# Nanobody replacements against a peptidase S24/S26 domain

The target is a peptidase S24/S26A/S26B/S26C domain-containing protein from Burkholderiaceae.

Target sequence: MDEFVYVPRYDLQETATGLWPDDEKAKFTMAFRRYWVENYLHARPEDLSVLRVHGDSMYPVLHDGDNILINHAFTSPQDGIYVIRVDGQVLVKRLQRLHGPFLRVISANPDYPPYEVPIEDANDQRGFAVIGRVV

Starting nanobody, numbered sequentially along the chain: QVKLQQSGGGLVQPGGSLRLSCAASESISSFDYLGWYRQAPGNQRELVATINSRGRPAYADSVKGRFTISRDNAKNTVYLQMNNLEPGDTAVYYCNLLRYGENPESSRYWGQGTQVTVSS

All structures and changes in binding here are predictions, not measurements.

## Design 1

Q: Could Y33P cost the binder some of its predicted grip?

A: Yes, the modelled grip loosens. Tyr33, in CDR1, lies against the target's Val117, Pro118 and Asp121, hydrogen-bonding to the last. Proline gives no reliable pose, perhaps because it shortens the side chain and constrains the backbone. The starting design remains the reference.

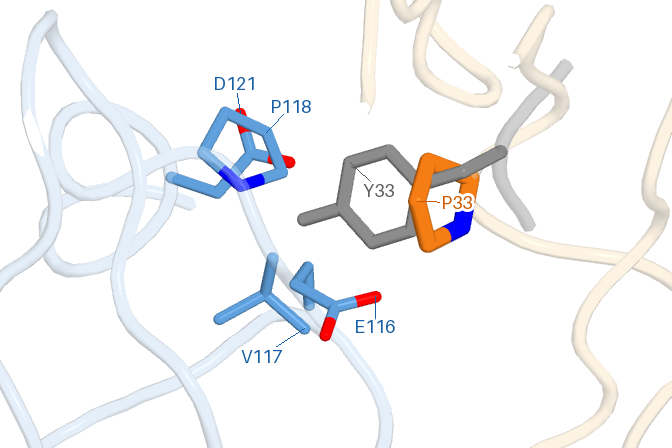
Y33P beside target Glu116, Val117, Pro118 and Asp121, with the old side chain gray, the new one orange and target residues blue. The close-ups each come from a single predicted structure, whose polar contacts are dashed; the text follows the consensus of the predictions, so the two can differ.

## Design 2

Q: Does R108G reduce predicted binding?

A: Yes, sharply. Arg108, in CDR3, hydrogen-bonds to the backbone of target Pro114, rests on Tyr115 and forms a salt bridge with Glu116. Glycine has no side chain for any of these jobs, which may be why the pose becomes uncertain.

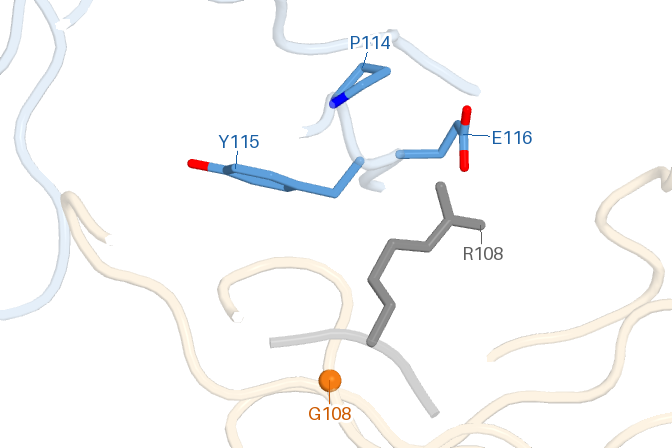
R108G with target Pro114, Tyr115 and Glu116.

## Design 3

Q: Does A58W strengthen binding in the model?

A: No, predicted binding gets much weaker. Ala58, in CDR2, nestles against the target's Phe102 and Pro118. Tryptophan yields no dependable pose, suggesting that this spot lacks room for its rings.

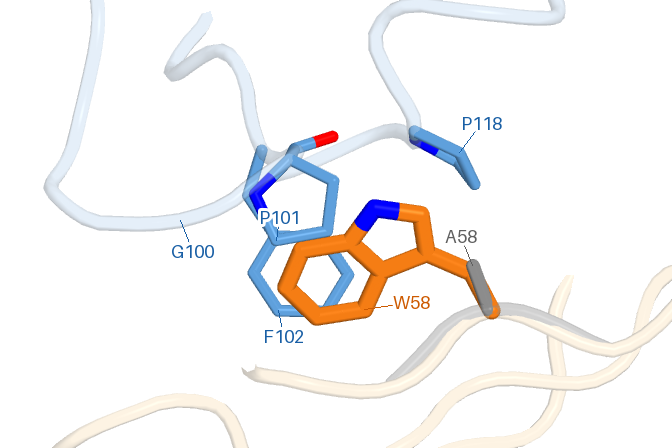
A58W laid onto the earlier pose, with target Gly100, Pro101, Phe102 and Pro118.

## Design 4

Q: Could N52D loosen the computed grip?

A: Yes, severely. Asn52, in CDR2, only grazes target Asp121, yet with aspartate the model cannot place the binder reliably. The shape hardly changes, so repulsion between neighbouring negative charges is a likely cause.

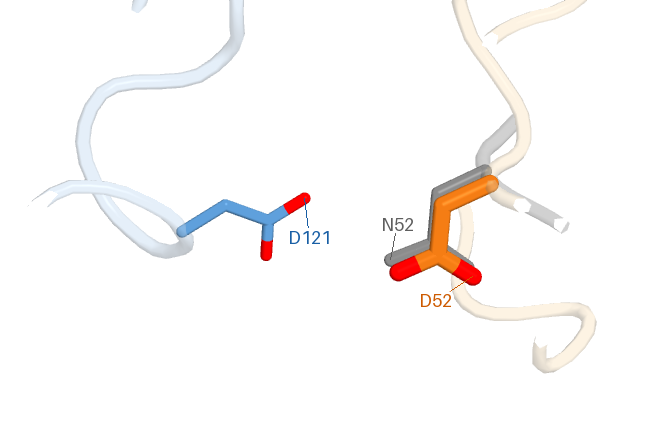
N52D with target Asp121.

## Design 5

Q: Does Y59W reduce modelled binding?

A: Yes, it does. Tyr59, in CDR2, just brushes the target's Pro101 and Phe102, and tryptophan leaves the pose in doubt. Such faint contacts do not explain the loss.

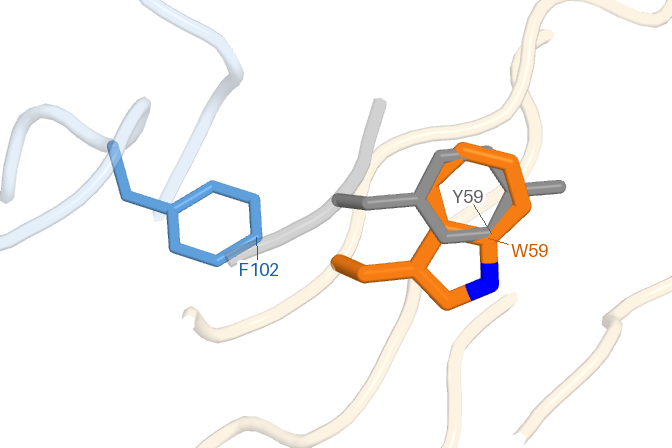
Y59W with target Phe102.

## Design 6

Q: Does P104G strengthen predicted binding?

A: Yes, it strengthens it. Pro104, in CDR3, sits against target Pro113, whereas glycine lightly touches Gln89 and Leu91. The backbone of binder Gly101 also gains a hydrogen bond to target Gln89. Glycine's flexibility may let the loop settle better. This design becomes the reference.

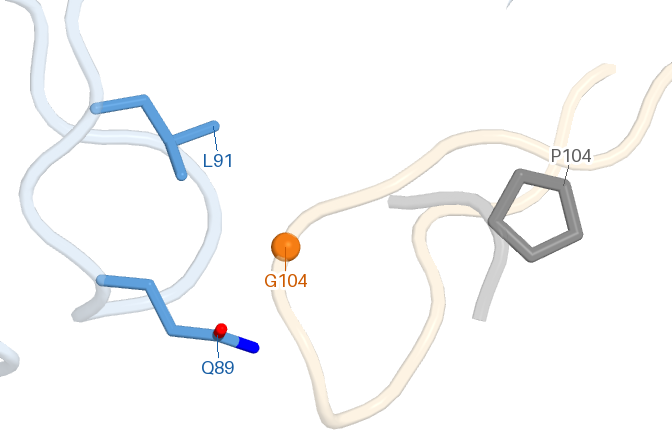
P104G, with the old binder laid onto the new pose, beside target Gln89 and Leu91.

## Design 7

Q: Could Y33V cost the binder some of its modelled grip?

A: No, the predicted grip stays about as before. Of tyrosine's target partners, valine keeps Pro118 but loses Val117 and Asp121. Binder Thr50 now meets target Phe102 and binder Tyr100 reaches Val117, while binder Ala58 leaves Pro118. A nonpolar contact plus this repacking appears sufficient, even without the hydrogen bond. The reference keeps Tyr33.

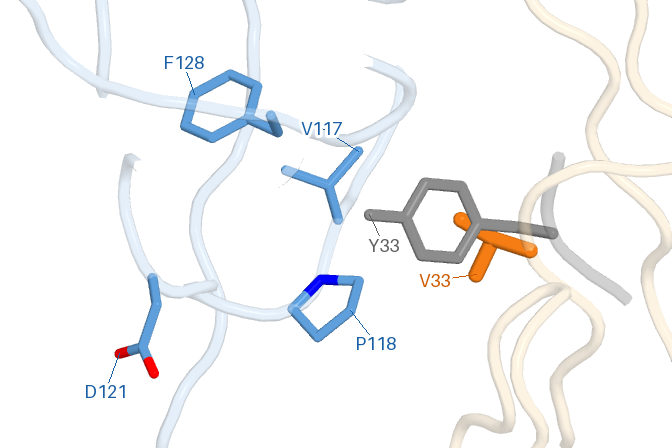
Y33V with target Val117, Pro118, Asp121 and Phe128.

## Design 8

Q: Does L98F reduce computed binding?

A: Yes, greatly. Leu98, in CDR3, leans on target Tyr115. With phenylalanine the pose shifts, and the ring lands on target Glu14, Thr15 and Ala16. Binder Ser106 and Arg108 lose Tyr115 too. The larger side chain probably does not fit the original site.

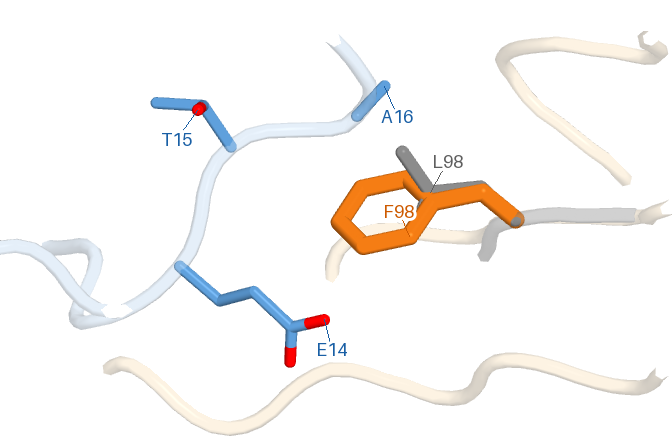
L98F, with the old binder laid onto the new pose, beside target Glu14, Thr15 and Ala16.

## Design 9

Q: Does R54G strengthen modelled binding?

A: No, it is predicted to be far weaker. Arg54, in CDR2, forms a salt bridge with target Asp124. Glycine cannot, and no trustworthy pose emerges. Positive charge seems valuable here, though extra loop flexibility could also contribute to the loss.

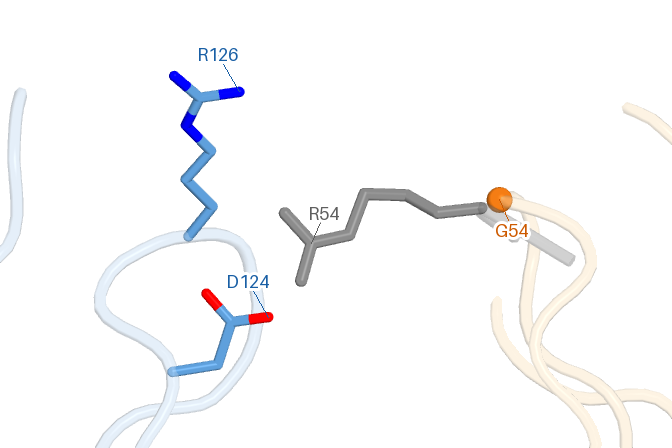
R54G laid onto the earlier pose, with target Asp124 and Arg126.

## Design 10

Q: Could G104I loosen the predicted grip?

A: Yes, by a wide margin. Gly104 skims the target's Gln89 and Leu91, while isoleucine leaves the binder's placement unresolved. A branched side chain may crowd the loop or forbid a bend that glycine allows.

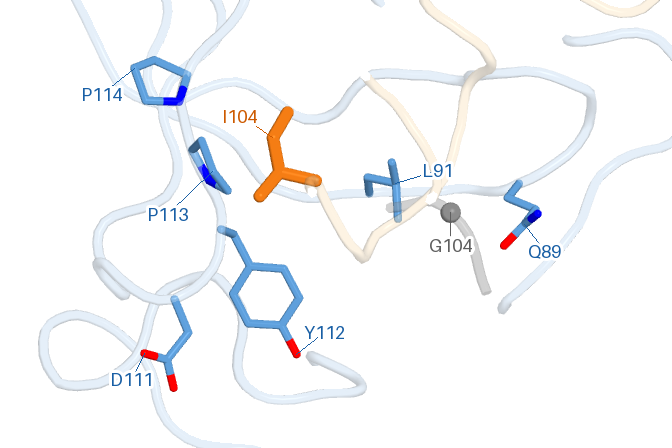
G104I laid onto the earlier pose, with target Gln89, Leu91, Asp111, Tyr112, Pro113 and Pro114.

## Design 11

Q: Does Y33S reduce predicted binding?

A: Yes, steeply. Serine holds none of tyrosine's contacts with target Val117, Pro118 and Asp121 steadily, and binder Thr50 also loses Pro118. Since valine is tolerated and proline is not, this position seems to need nonpolar bulk on an ordinary backbone.

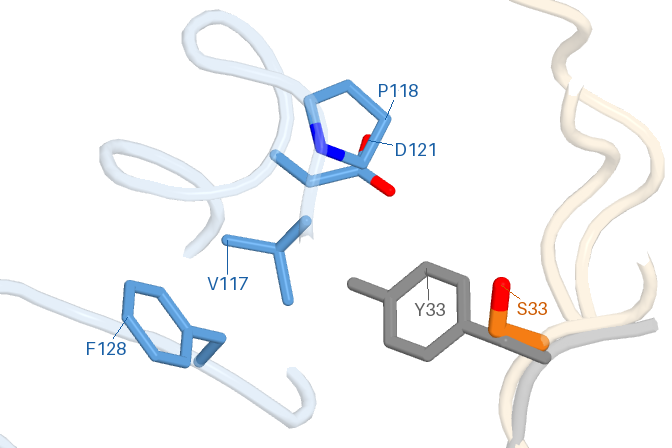
Y33S with target Val117, Pro118, Asp121 and Phe128.

## Design 12

Q: Does S106P strengthen computed binding?

A: Yes, it improves it. At this CDR3 position, both serine and proline lie against target Tyr115. Binder Gly101 loses its hydrogen bond to target Gln89, and binder Asp32 comes near the like-charged target Asp87, so these changes do not explain the gain. Proline may stiffen the loop or suit the aromatic ring better. This is the new reference.

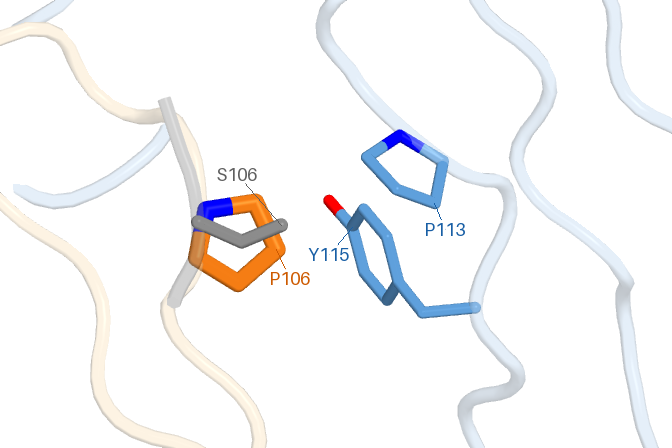
S106P with target Pro113 and Tyr115.

## Design 13

Q: Could Y100L cost the binder some of its computed grip?

A: Yes, the modelled grip slackens. Tyr100, in CDR3, touches the target's Val86 and Tyr115 and hydrogen-bonds to the latter. Leucine keeps only the packing against Tyr115, so its shorter reach and lack of a polar tip may both count.

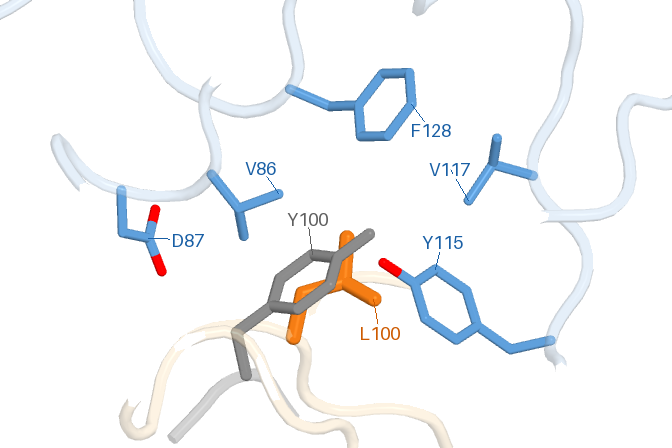
Y100L with target Val86, Asp87, Tyr115, Val117 and Phe128.

## Design 14

Q: Does Y100R reduce binding in the model?

A: No, predicted binding holds. Arginine gives up target Tyr115 but keeps Val86 and adds a salt bridge with Asp87, apparently an even trade. Binder Arg54 also comes against the like-charged target Arg126. The reference retains Tyr100.

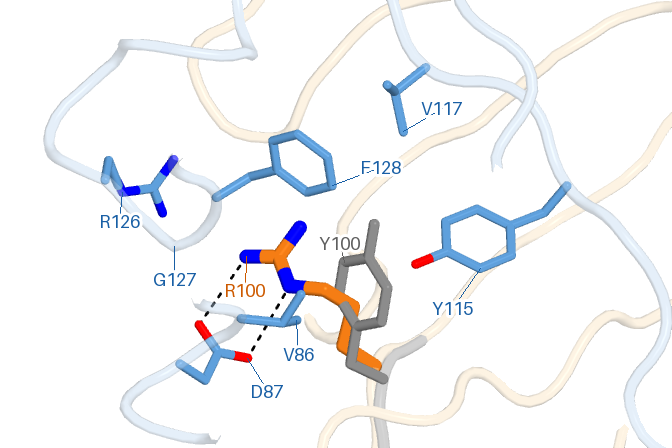
Y100R with target Val86, Asp87, Tyr115, Val117, Arg126, Gly127 and Phe128.

## Design 15

Q: Does R108Q strengthen predicted binding?

A: Yes, it strengthens it. Glutamine keeps the hydrogen bond to the backbone of target Pro114, while dropping arginine's contact with Tyr115 and salt bridge with Glu116. Set beside glycine's poor showing, this suggests that the hydrogen bond matters more than the charge. Why glutamine does better than arginine is unclear from the contacts. It joins the reference.

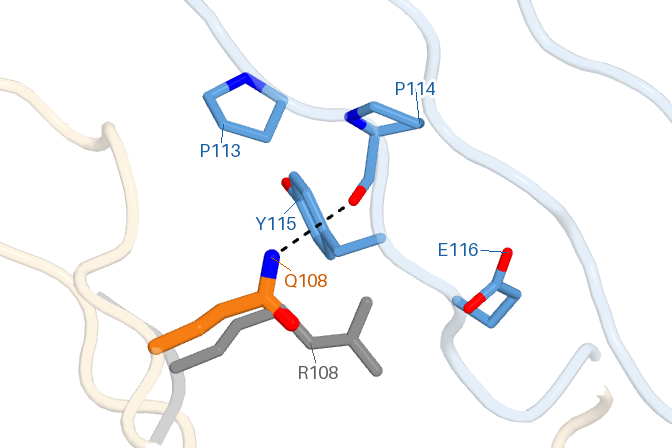
R108Q with target Pro113, Pro114, Tyr115 and Glu116.

## Design 16

Q: Could G104W loosen the modelled grip?

A: Yes, drastically. Glycine barely meets the target's Val86, Gln89 and Leu91. Tryptophan presses on Asp87 and Gln89, but binder Arg56 in CDR2 loses its salt bridge with target Asp124. Bulk here may disturb the binder's seating well beyond this loop.

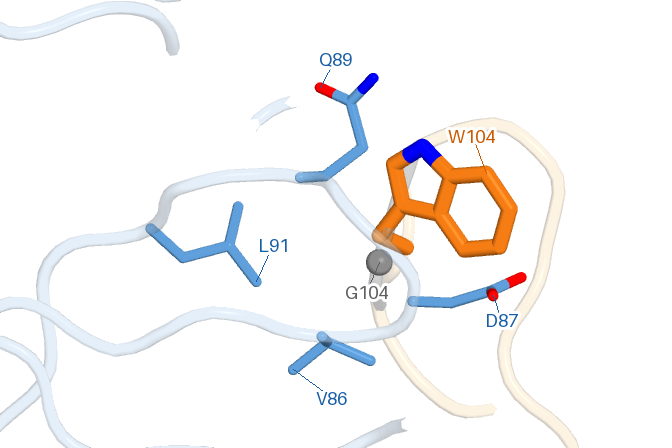
G104W with target Val86, Asp87, Gln89 and Leu91.

## What the target wants

The best design carries P104G+S106P+R108Q. It has a confidently modelled interface and is predicted to bind far better than the start.

Final sequence: QVKLQQSGGGLVQPGGSLRLSCAASESISSFDYLGWYRQAPGNQRELVATINSRGRPAYADSVKGRFTISRDNAKNTVYLQMNNLEPGDTAVYYCNLLRYGENGEPSQYWGQGTQVTVSS

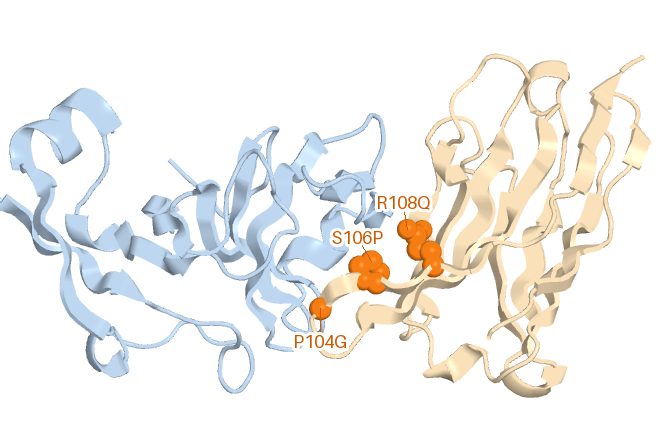
The final complex, with the target pale blue, the binder pale orange and side chains that differ from the start as orange spheres.

Around target Tyr115, the predictions favor a close-fitting CDR3: leucine at 98, proline at 106 and a long, polar-tipped tyrosine or arginine at 100 that reaches target Val86. They favor glycine at 104, and glutamine at 108 to hydrogen-bond with the backbone of target Pro114. In the final model, binder Glu105 and Tyr37 also pair with target Lys93 and Glu116, respectively.

At the target's Phe102 and Pro118, they favor nonpolar packing, with tyrosine or valine at binder position 33 and a small alanine at 58, alongside Leu47 and Thr50. Facing the acidic target residues Glu120, Asp121 and Asp124, they favor keeping neutral Asn52 and positive Arg54, with Arg56 supplying the final model's salt bridges there.

They disfavor added bulk at binder positions 58, 59, 98 and 104, negative charge at 52, glycine at 54 or 108, leucine at 100, and serine or proline at 33.